# Side-chain substitutions in a nanobody against a DUF503 protein

The target is a DUF503 domain-containing protein from unclassified Spirochaetota.

Target sequence: MKVLVSKLVFIIPYSSSLKDKRNIIRAIKDRVWSKFRASISEVEEQNSIQRAVLGLVYVSNDSKLLESLLSKIIDMLETSFPGLIHDYEYYVETH

Starting nanobody, numbered sequentially rather than by an antibody scheme: QVQLVESGGGSVQAGGSLRLSCAASGRTISDYNMAWFRQAPGKERENVAVIRAVGDSAYYAESVKGRFTISRDNAKNTVYLQMNSLKPEDTAVYYCAAIRPGRLSRDNLSAYDYWGQGTQVTVSS

Computed backbone of the complex, before any changes:
């Protein structure tokens, strides 16, 4: 069993309140779930107005499929929310 | 170990173009996320562009978006920065950097495993 584990850091320079950030993060989460059925939640920096850290996981038996899935998620996010991804890190864990 | 060597720097008039090259040796860079950073006198080193190993998608600093293009040629083990519509504000030492494929960072200098020694770009009015 292979598990994709990723942490994605977003910087949203036009966000002026926690409400603005939460609306943008909700849109990101909804799009990722809708298109890819990947589990995603804000996991750090909940009190930051312009910075968010989202955790993402997905299960498969194929490491290449998981890496391809993350690549497609990142490509979609750059199309729908351009320039917001600042950092990411991922691992494929075997269990 | 990966060694990175930048070239293609020099002096150019405002509005001109330059193409920087970052030749890698020791290991193939096809699996690395690659970046360009720059440091102007009296300023902190800042990210200019990042190119992902997978899919070749790229990220740019807002100050260079639409003017600069990062690309890679895995057959030549080389990364490029095409700089168009150059401004005096683009004057800096430009550095190439590589980060392992499981990570991408746009501004955390310590995340990058390998650095070149830099090439000077000077843009005169």
């Amino acid at each position: 069993m292979k598990v994709l584990v990723s942490k994605l850091v977003f910087i949203i320079p036009y966000s002026s309140s926690l409400k603005d950030k939460r609306n943008i993060i909700r849109a990101i989460k909804d799009r990722v779930w809708s298109k890819f059925r990947a589990s995603i939640s804000e996991v750090e920096e909940q009190n930051s107005i312009q910075r968010a850290v989202l955790g993402l996981v997905y299960v498969s038996n194929d490491s290449k499929l998981l890496e391809s899935l993350l690549s497609k998620i990142i490509d979609m996010l750059e199309t729908s929310f351009p320039g917001l991804i600042h950092d990411y890190e991922y691992y494929v864990e075997t269990h | 170990q990966v060694q990175l060597v930048e070239s293609g720097g020099g002096s150019v008039q405002a509005g001109g173009s330059l193409r920087l090259s970052c030749a890698a040796s020791g290991r193939t860079i096809s699996d690395y996320n690659m970046a360009w950073f720059r440091q102007a006198p009296g300023k902190e080193r800042e990210n200019v562009a990042v190119i992902r190993a997978v899919g070749d998608s790229a990220y740019y600093a807002e100050s260079v978006k639409g003017r600069f293009t990062i690309s890679r040629d895995n057959a030549k083990n080389t990364v490029y920065l095409q700089m168009n519509s150059l401004k005096p504000e683009d004057t800096a030492v430009y550095y190439c950097a590589a980060i392992r494929p499981g990570r991408l960072s746009r501004d955390n200098l310590s995340a990058y495993d390998y650095w070149g020694q830099g090439t000077q770009v000077t843009v005169s009015s």

Nothing here was measured: all structures and effects on binding come from computational prediction.

## 1. Position 105

The first variant has asparagine in place of the binder's Ser105, a CDR3 residue that hydrogen-bonds to target Asp87. The predicted verdict for binding is impairment relative to the reference, meaning the best design so far, here the starting nanobody. The variant cannot be placed reliably on the target. The longer amide may fit poorly where a short hydroxyl reaches Asp87.

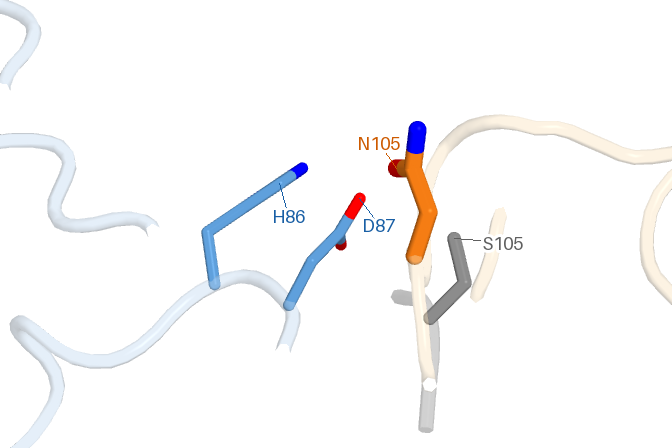
Asparagine in place of Ser105 near target His86 and Asp87, overlaid on the reference pose, with the old side chain gray, the new one orange and target residues blue. The close-ups each come from a single predicted structure, whose polar contacts are dashed; the text counts only contacts that most of the models share.

## 2. Position 107

Glutamate goes in place of Asp107, which hydrogen-bonds to and rests against target His86, near the like-charged Asp87. Carrying it, the binder probably binds about as well as the reference, which is kept. Glu107 trades the His86 contacts for a salt bridge with target Arg51, and binder Ser57 gains a hydrogen bond to target Asp75. Gains and losses seem to cancel, and the charge near Asp87 remains.

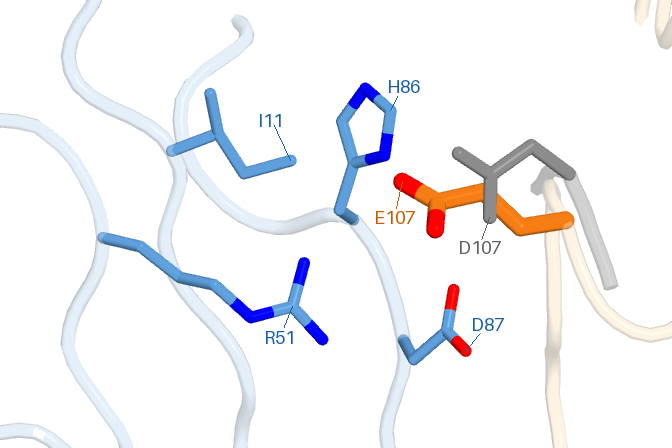
Glutamate in place of Asp107, with target Arg51, His86 and Asp87.

## 3. Positions 33, 59 and 104

This variant has tryptophan in place of Asn33, histidine in place of Tyr59 and isoleucine in place of Leu104. Asn33, in CDR1, grazes target Tyr88, while Tyr59, in CDR2, leans on target Glu78. Leu104 lies against Tyr88 and pairs with it backbone to backbone.

In comparison to the reference, the variant shows a large predicted loss of affinity. No dependable complex emerges, and the loss cannot be assigned to any one substitution.

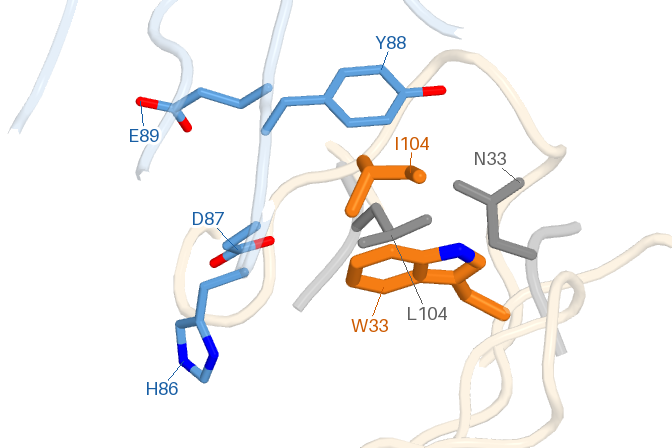
Isoleucine in place of Leu104 and tryptophan in place of Asn33, with target His86 to Glu89.

## 4. Positions 103, 104 and 106

Threonine goes in place of Arg103, asparagine in place of Leu104 and histidine in place of Arg106. Arg103 rests on target Glu89 and Leu104 on Tyr88. Arg106 lies against target His86 and hydrogen-bonds to Gly83, Ile85, His86 and Asp87.

If these are introduced, the predicted verdict is severe impairment. The binding mode becomes uncertain, plausibly because so much of the CDR3 stretch lining the target's strand changes at once.

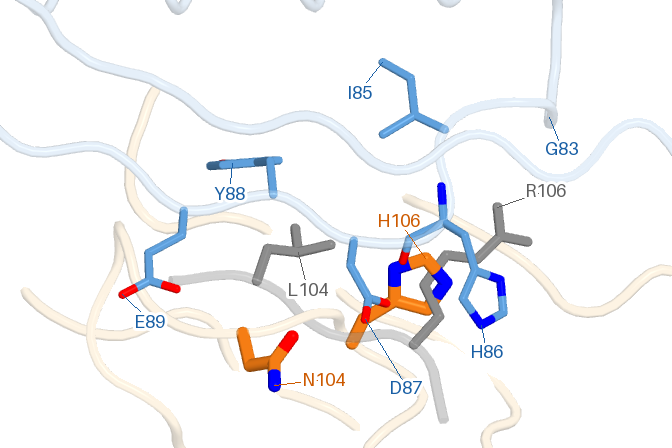
Histidine in place of Arg106 and asparagine in place of Leu104, overlaid on the reference pose beside target Gly83 and Ile85 to Glu89.

## 5. Position 106

Methionine goes in place of Arg106, whose side chain reaches the backbone of target Gly83 and Ile85. Carrying it, the nanobody is probably a weaker binder than the reference. The model settles on no trustworthy arrangement. Methionine is long and flexible but lacks arginine's charge and hydrogen-bond donors, which suggests that these matter here.

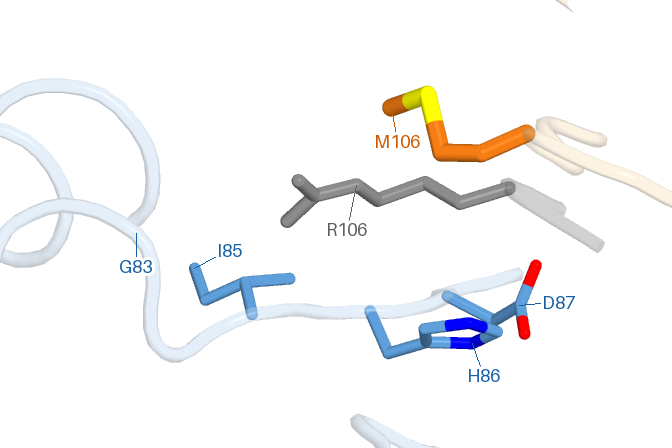
Methionine in place of Arg106, with target Gly83, Ile85, His86 and Asp87.

## 6. Position 102

This variant has glutamate in place of Gly102, which meets target Tyr90 through backbone hydrogen bonding alone. Compared with the reference, it shows a predicted gain in affinity and becomes the new reference. Glu102 keeps the backbone pairing and lays its side chain against Tyr90. That added surface, perhaps with a less floppy loop, is the likely benefit.

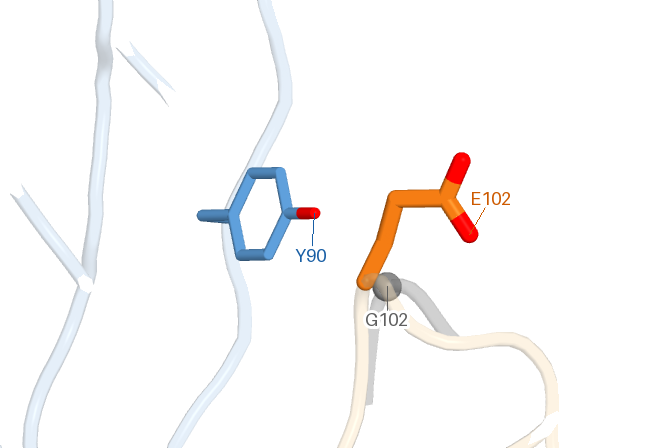
Glutamate in place of Gly102, with target Tyr90.

## 7. Positions 59, 101 and 104

Asparagine goes in place of Tyr59, alanine in place of Pro101 and arginine in place of Leu104. Tyr59 contacts target Glu78, Pro101 brushes Tyr88 and Tyr90, and Leu104 sits on Tyr88. With these substitutions, the expected verdict is impairment.

Asn59 hydrogen-bonds to Glu78, and Ala101 remains marginal. Arg104 keeps the Tyr88 contacts, adding a salt bridge to Glu78 and hydrogen bonds to the backbone of target Ile85 and His86. However, binder Arg52 and Ser105 lose their hydrogen bonds to target Ser71 and Asp87, respectively. New polar contacts may not repay the disturbance to existing ones.

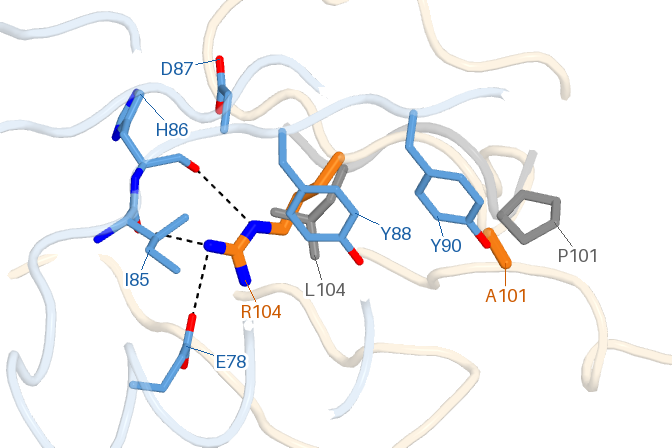
Arginine in place of Leu104 and alanine in place of Pro101, with target Glu78, Ile85 to Tyr88, and Tyr90.

## 8. Positions 54, 102 and 106

Here histidine is in place of Val54, tyrosine in place of Glu102 and isoleucine in place of Arg106. Val54, in CDR2, skims target Glu67 and Ser71, and Glu102 lies on Tyr90. In this reference, Arg106 forms a salt bridge with target Glu78 and contacts Ile85, His86 and Asp87.

This nanobody is probably a much weaker binder than the reference. Its placement is unresolved. Losing Arg106 is a suspect, given the methionine result, but the other substitutions may contribute.

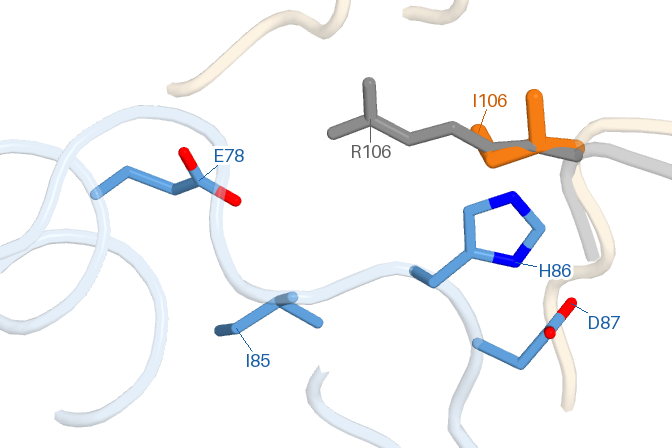
Isoleucine in place of Arg106, with target Glu78, Ile85, His86 and Asp87.

## 9. Position 59

Methionine goes in place of Tyr59, which leans on Glu78 of the target's helix. Relative to the reference, the variant shows a large predicted gain in affinity and is carried forward.

Met59 touches both Glu78 and target Ile85. The backbones of binder Gly55 and Asp56 gain hydrogen bonds to target Ser71 and Asp75, respectively, although Asp56 also comes near Asp75's like charge. A flexible, nonpolar side chain probably fits better than the rigid ring, letting CDR2 settle against the helix.

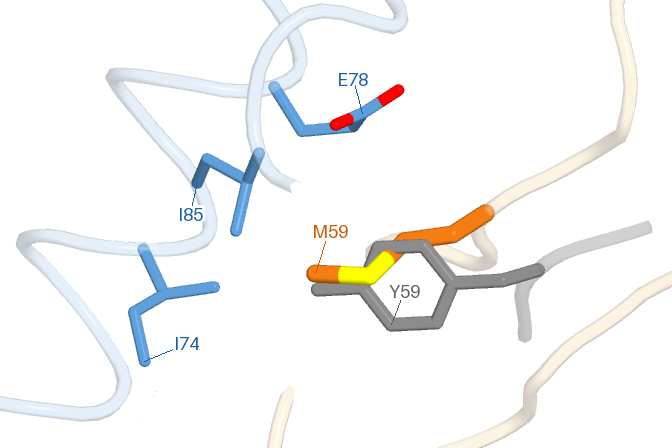
Methionine in place of Tyr59, with target Ile74, Glu78 and Ile85.

## 10. Position 101

Isoleucine goes in place of Pro101, which only brushes target Tyr88 and Tyr90. If it is introduced, the predicted verdict is severe impairment. The nanobody docks differently, with Ile101 against target Glu67 and its backbone hydrogen-bonded to Tyr90. Proline may help shape CDR3 in this particular sequence, despite making little contact itself.

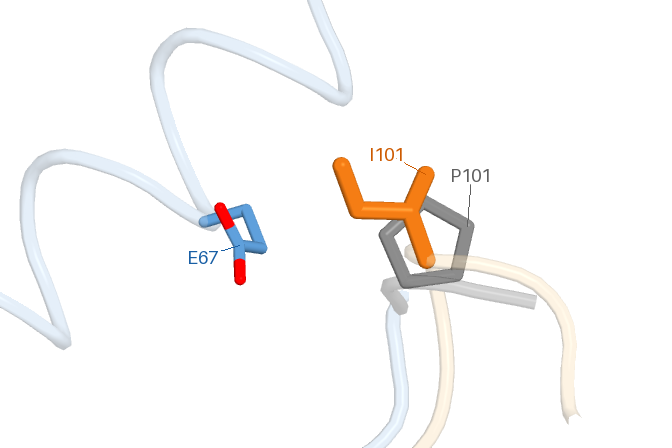
Isoleucine in place of Pro101 near target Glu67, with the reference overlaid on the variant's pose.

## 11. Positions 54, 101 and 111

This variant has leucine in place of Val54, isoleucine in place of Pro101 and lysine in place of Ala111. Val54 hydrogen-bonds through its backbone to target Ser71, Pro101 lightly touches Tyr88 and Tyr90, and Ala111 makes no lasting contact.

Carrying these, the nanobody is probably a stronger binder, and it becomes the reference. Leu54 keeps the backbone bond and adds side-chain contact with Ser71, while binder Arg52 loses a hydrogen bond to that serine. Ile101 is as peripheral as the proline was, and Lys111 just reaches target Asp87. Isoleucine at 101 evidently depends on its context, though the contacts do not show which companion offsets its earlier cost.

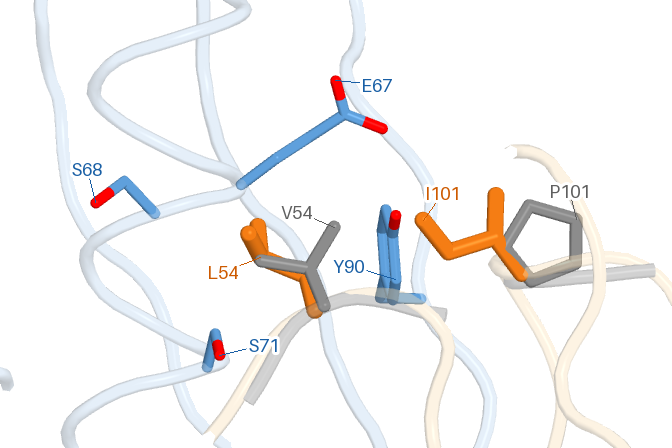
Leucine in place of Val54 and isoleucine in place of Pro101, with target Glu67, Ser68, Ser71 and Tyr90.

## 12. Position 104

Phenylalanine goes in place of Leu104, which nestles against target Tyr88 and pairs with its backbone. In comparison to the reference, the variant shows a predicted loss of affinity. Phe104 keeps the pairing and spreads across target His86, Asp87 and Tyr88. Meanwhile, binder Arg52 loses its hydrogen bond to the backbone of target Ser71, and binder Arg106 its backbone bond to Asp87. The ring seems to crowd its neighbours.

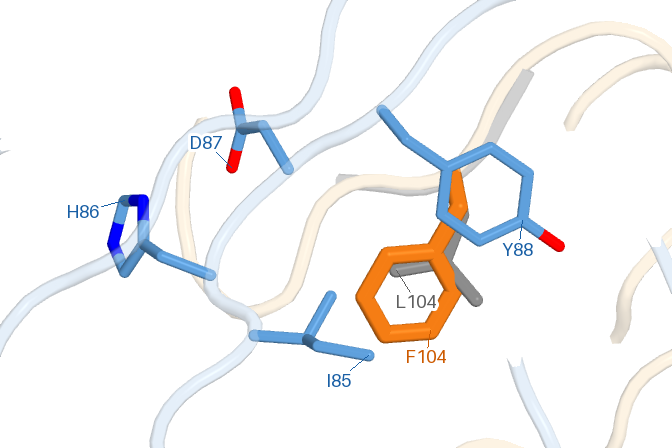
Phenylalanine in place of Leu104, with target Ile85 to Tyr88.

## 13. Positions 52, 103 and 107

Glycine goes in place of Arg52, asparagine in place of Arg103 and serine in place of Asp107. Arg52 forms a salt bridge with target Asp75, bonds to the Ser71 backbone and lies against Ile74 and Tyr88. Arg103 rests on target Glu89, and Asp107 hydrogen-bonds to His86.

The expected verdict is severe impairment. No credible complex is found. Removing the well-connected Arg52 is a plausible cause, but this variant does not isolate it.

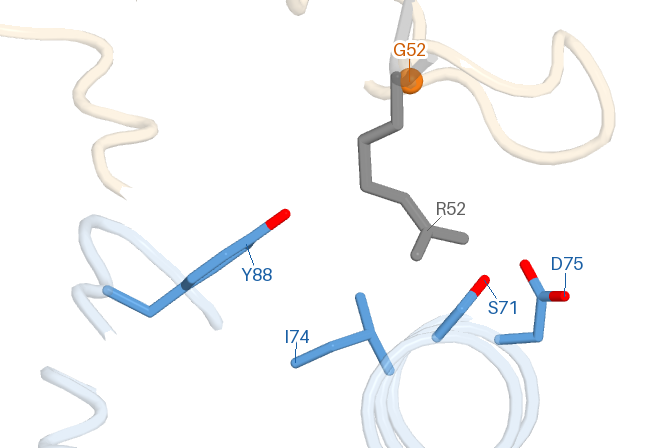
Glycine in place of Arg52, overlaid on the reference pose beside target Ser71, Ile74, Asp75 and Tyr88.

## 14. Position 52

Phenylalanine goes in place of Arg52, which spans the target's helix at Asp75 and its strand at Tyr88. Carrying it, the nanobody is probably a far weaker binder than the reference. Its position on the target is uncertain. A ring offers nonpolar surface but no salt bridge or side-chain hydrogen bond, so bulk alone appears insufficient.

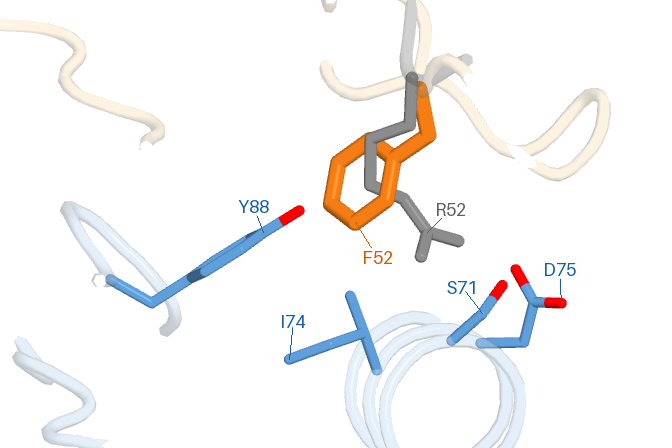
Phenylalanine in place of Arg52, overlaid on the reference pose beside target Ser71, Ile74, Asp75 and Tyr88.

## 15. Positions 55, 103 and 104

This variant has leucine in place of Gly55, histidine in place of Arg103 and aspartate in place of Leu104. Gly55's backbone bonds to target Ser71, while Arg103 and Leu104 lie on target Glu89 and Tyr88.

Against the reference, it shows a large predicted loss of affinity. The model offers no reliable placement. Leucine could crowd the helix and aspartate could be repelled by the acidic surface, but the effects cannot be separated.

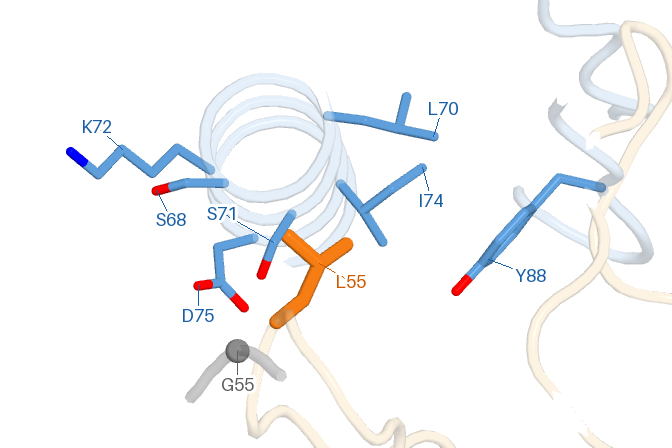
Leucine in place of Gly55, overlaid on the reference pose beside target residues including Ser71, Ile74 and Asp75.

## 16. Position 102

Glycine returns in place of Glu102, which pairs with and lies on target Tyr90, close to the like-charged Glu67. If it is introduced, the predicted verdict is impairment. The backbone pairing survives and binder Leu54 gains contact with Glu67, but the side-chain contact with Tyr90 disappears. Having that side chain apparently outweighs the nearby repulsion.

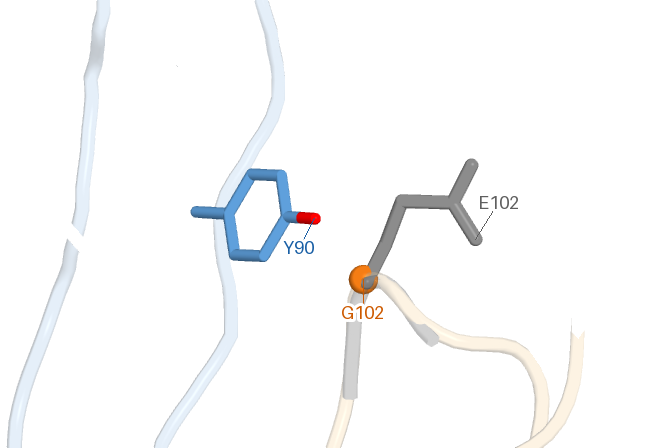
Glycine in place of Glu102, with target Tyr90.

## 17. Position 104

Glutamate goes in place of Leu104, the partner of target Tyr88. Carrying it, the nanobody is probably a much weaker binder than the reference. No convincing complex forms in the model. A carboxylate is likely costly to bury against an aromatic ring, especially near target Glu78 and Asp87.

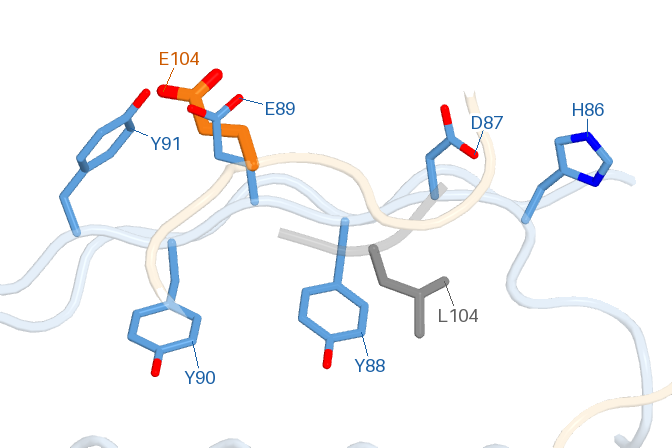
Glutamate in place of Leu104, overlaid on the reference pose beside target His86 to Tyr91.

## 18. Positions 54, 102 and 105

Asparagine goes in place of both Leu54 and Glu102, and arginine in place of Ser105. The old residues touch target Ser71, Tyr90 and Asp87, respectively. Compared with the reference, the variant shows a large predicted loss of affinity.

Asn54 keeps only the backbone bond to Ser71, and binder Gly55 loses its own. Asn102 retains the Tyr90 contacts and adds a hydrogen bond to its backbone. Arg105 lies against Asp87 without bonding to it, bonds to the backbone of target Tyr88 and forms a salt bridge with Glu89. Binder Arg103 also pairs with Glu89, and Arg52 regains a bond to Ser71. These contacts do not readily explain so large a loss.

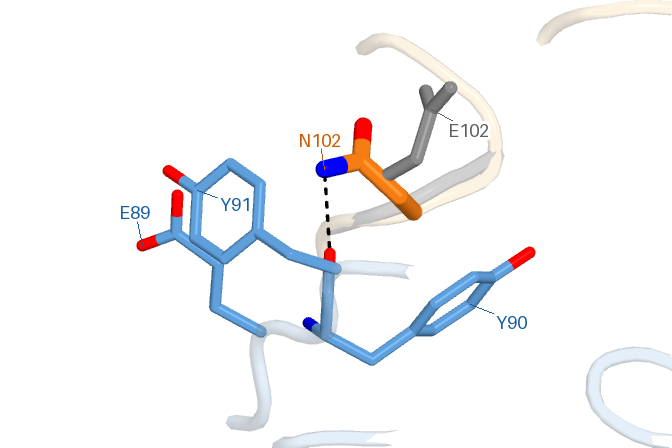
Asparagine in place of Glu102, with target Glu89, Tyr90 and Tyr91.

## What this target wants from a binder

The best design is variant 11, which differs from the start by Leu54, Met59, Ile101, Glu102 and Lys111. It is predicted to bind far better than the starting nanobody, with a confidently modelled interface.

Its sequence: QVQLVESGGGSVQAGGSLRLSCAASGRTISDYNMAWFRQAPGKERENVAVIRALGDSAMYAESVKGRFTISRDNAKNTVYLQMNSLKPEDTAVYYCAAIRIERLSRDNLSKYDYWGQGTQVTVSS

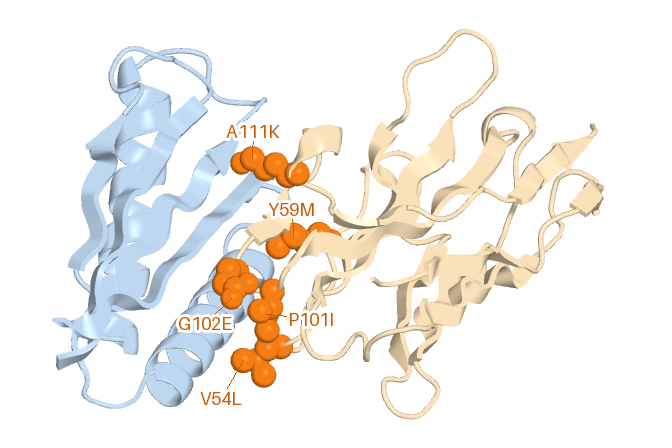
The final complex, with the target pale blue, the binder pale orange and side chains that differ from the start as orange spheres.

The predictions favor a CDR3 that runs along the target's strand, pairing binder residues 102, 104 and 106 backbone to backbone with target Tyr90, Tyr88 and His86. Position 102 does better with glutamate lying on Tyr90 than with glycine. Position 104 prefers the moderate, nonpolar bulk of leucine, 105 a small hydroxyl for target Asp87, and 106 arginine. Position 107 accepts either acidic residue. Arg103 rests on target Glu89 but is never varied alone.

Against the target's helix, the predictions favor arginine at binder position 52 for Asp75 and flexible, nonpolar methionine at 59 for Glu78 and Ile85. Between them, binder residues 54 to 57 offer backbone hydrogen bonds to target Ser71 and Asp75. Leu54, Ile101 and Lys111 are supported only as a set.

The predictions argue against uncharged replacements for the binder's Arg52 and Arg106, glutamate or phenylalanine at 104, asparagine at 105, and isoleucine at 101 on its own. Extra contacts are no guarantee of stronger predicted binding, particularly when they displace existing ones.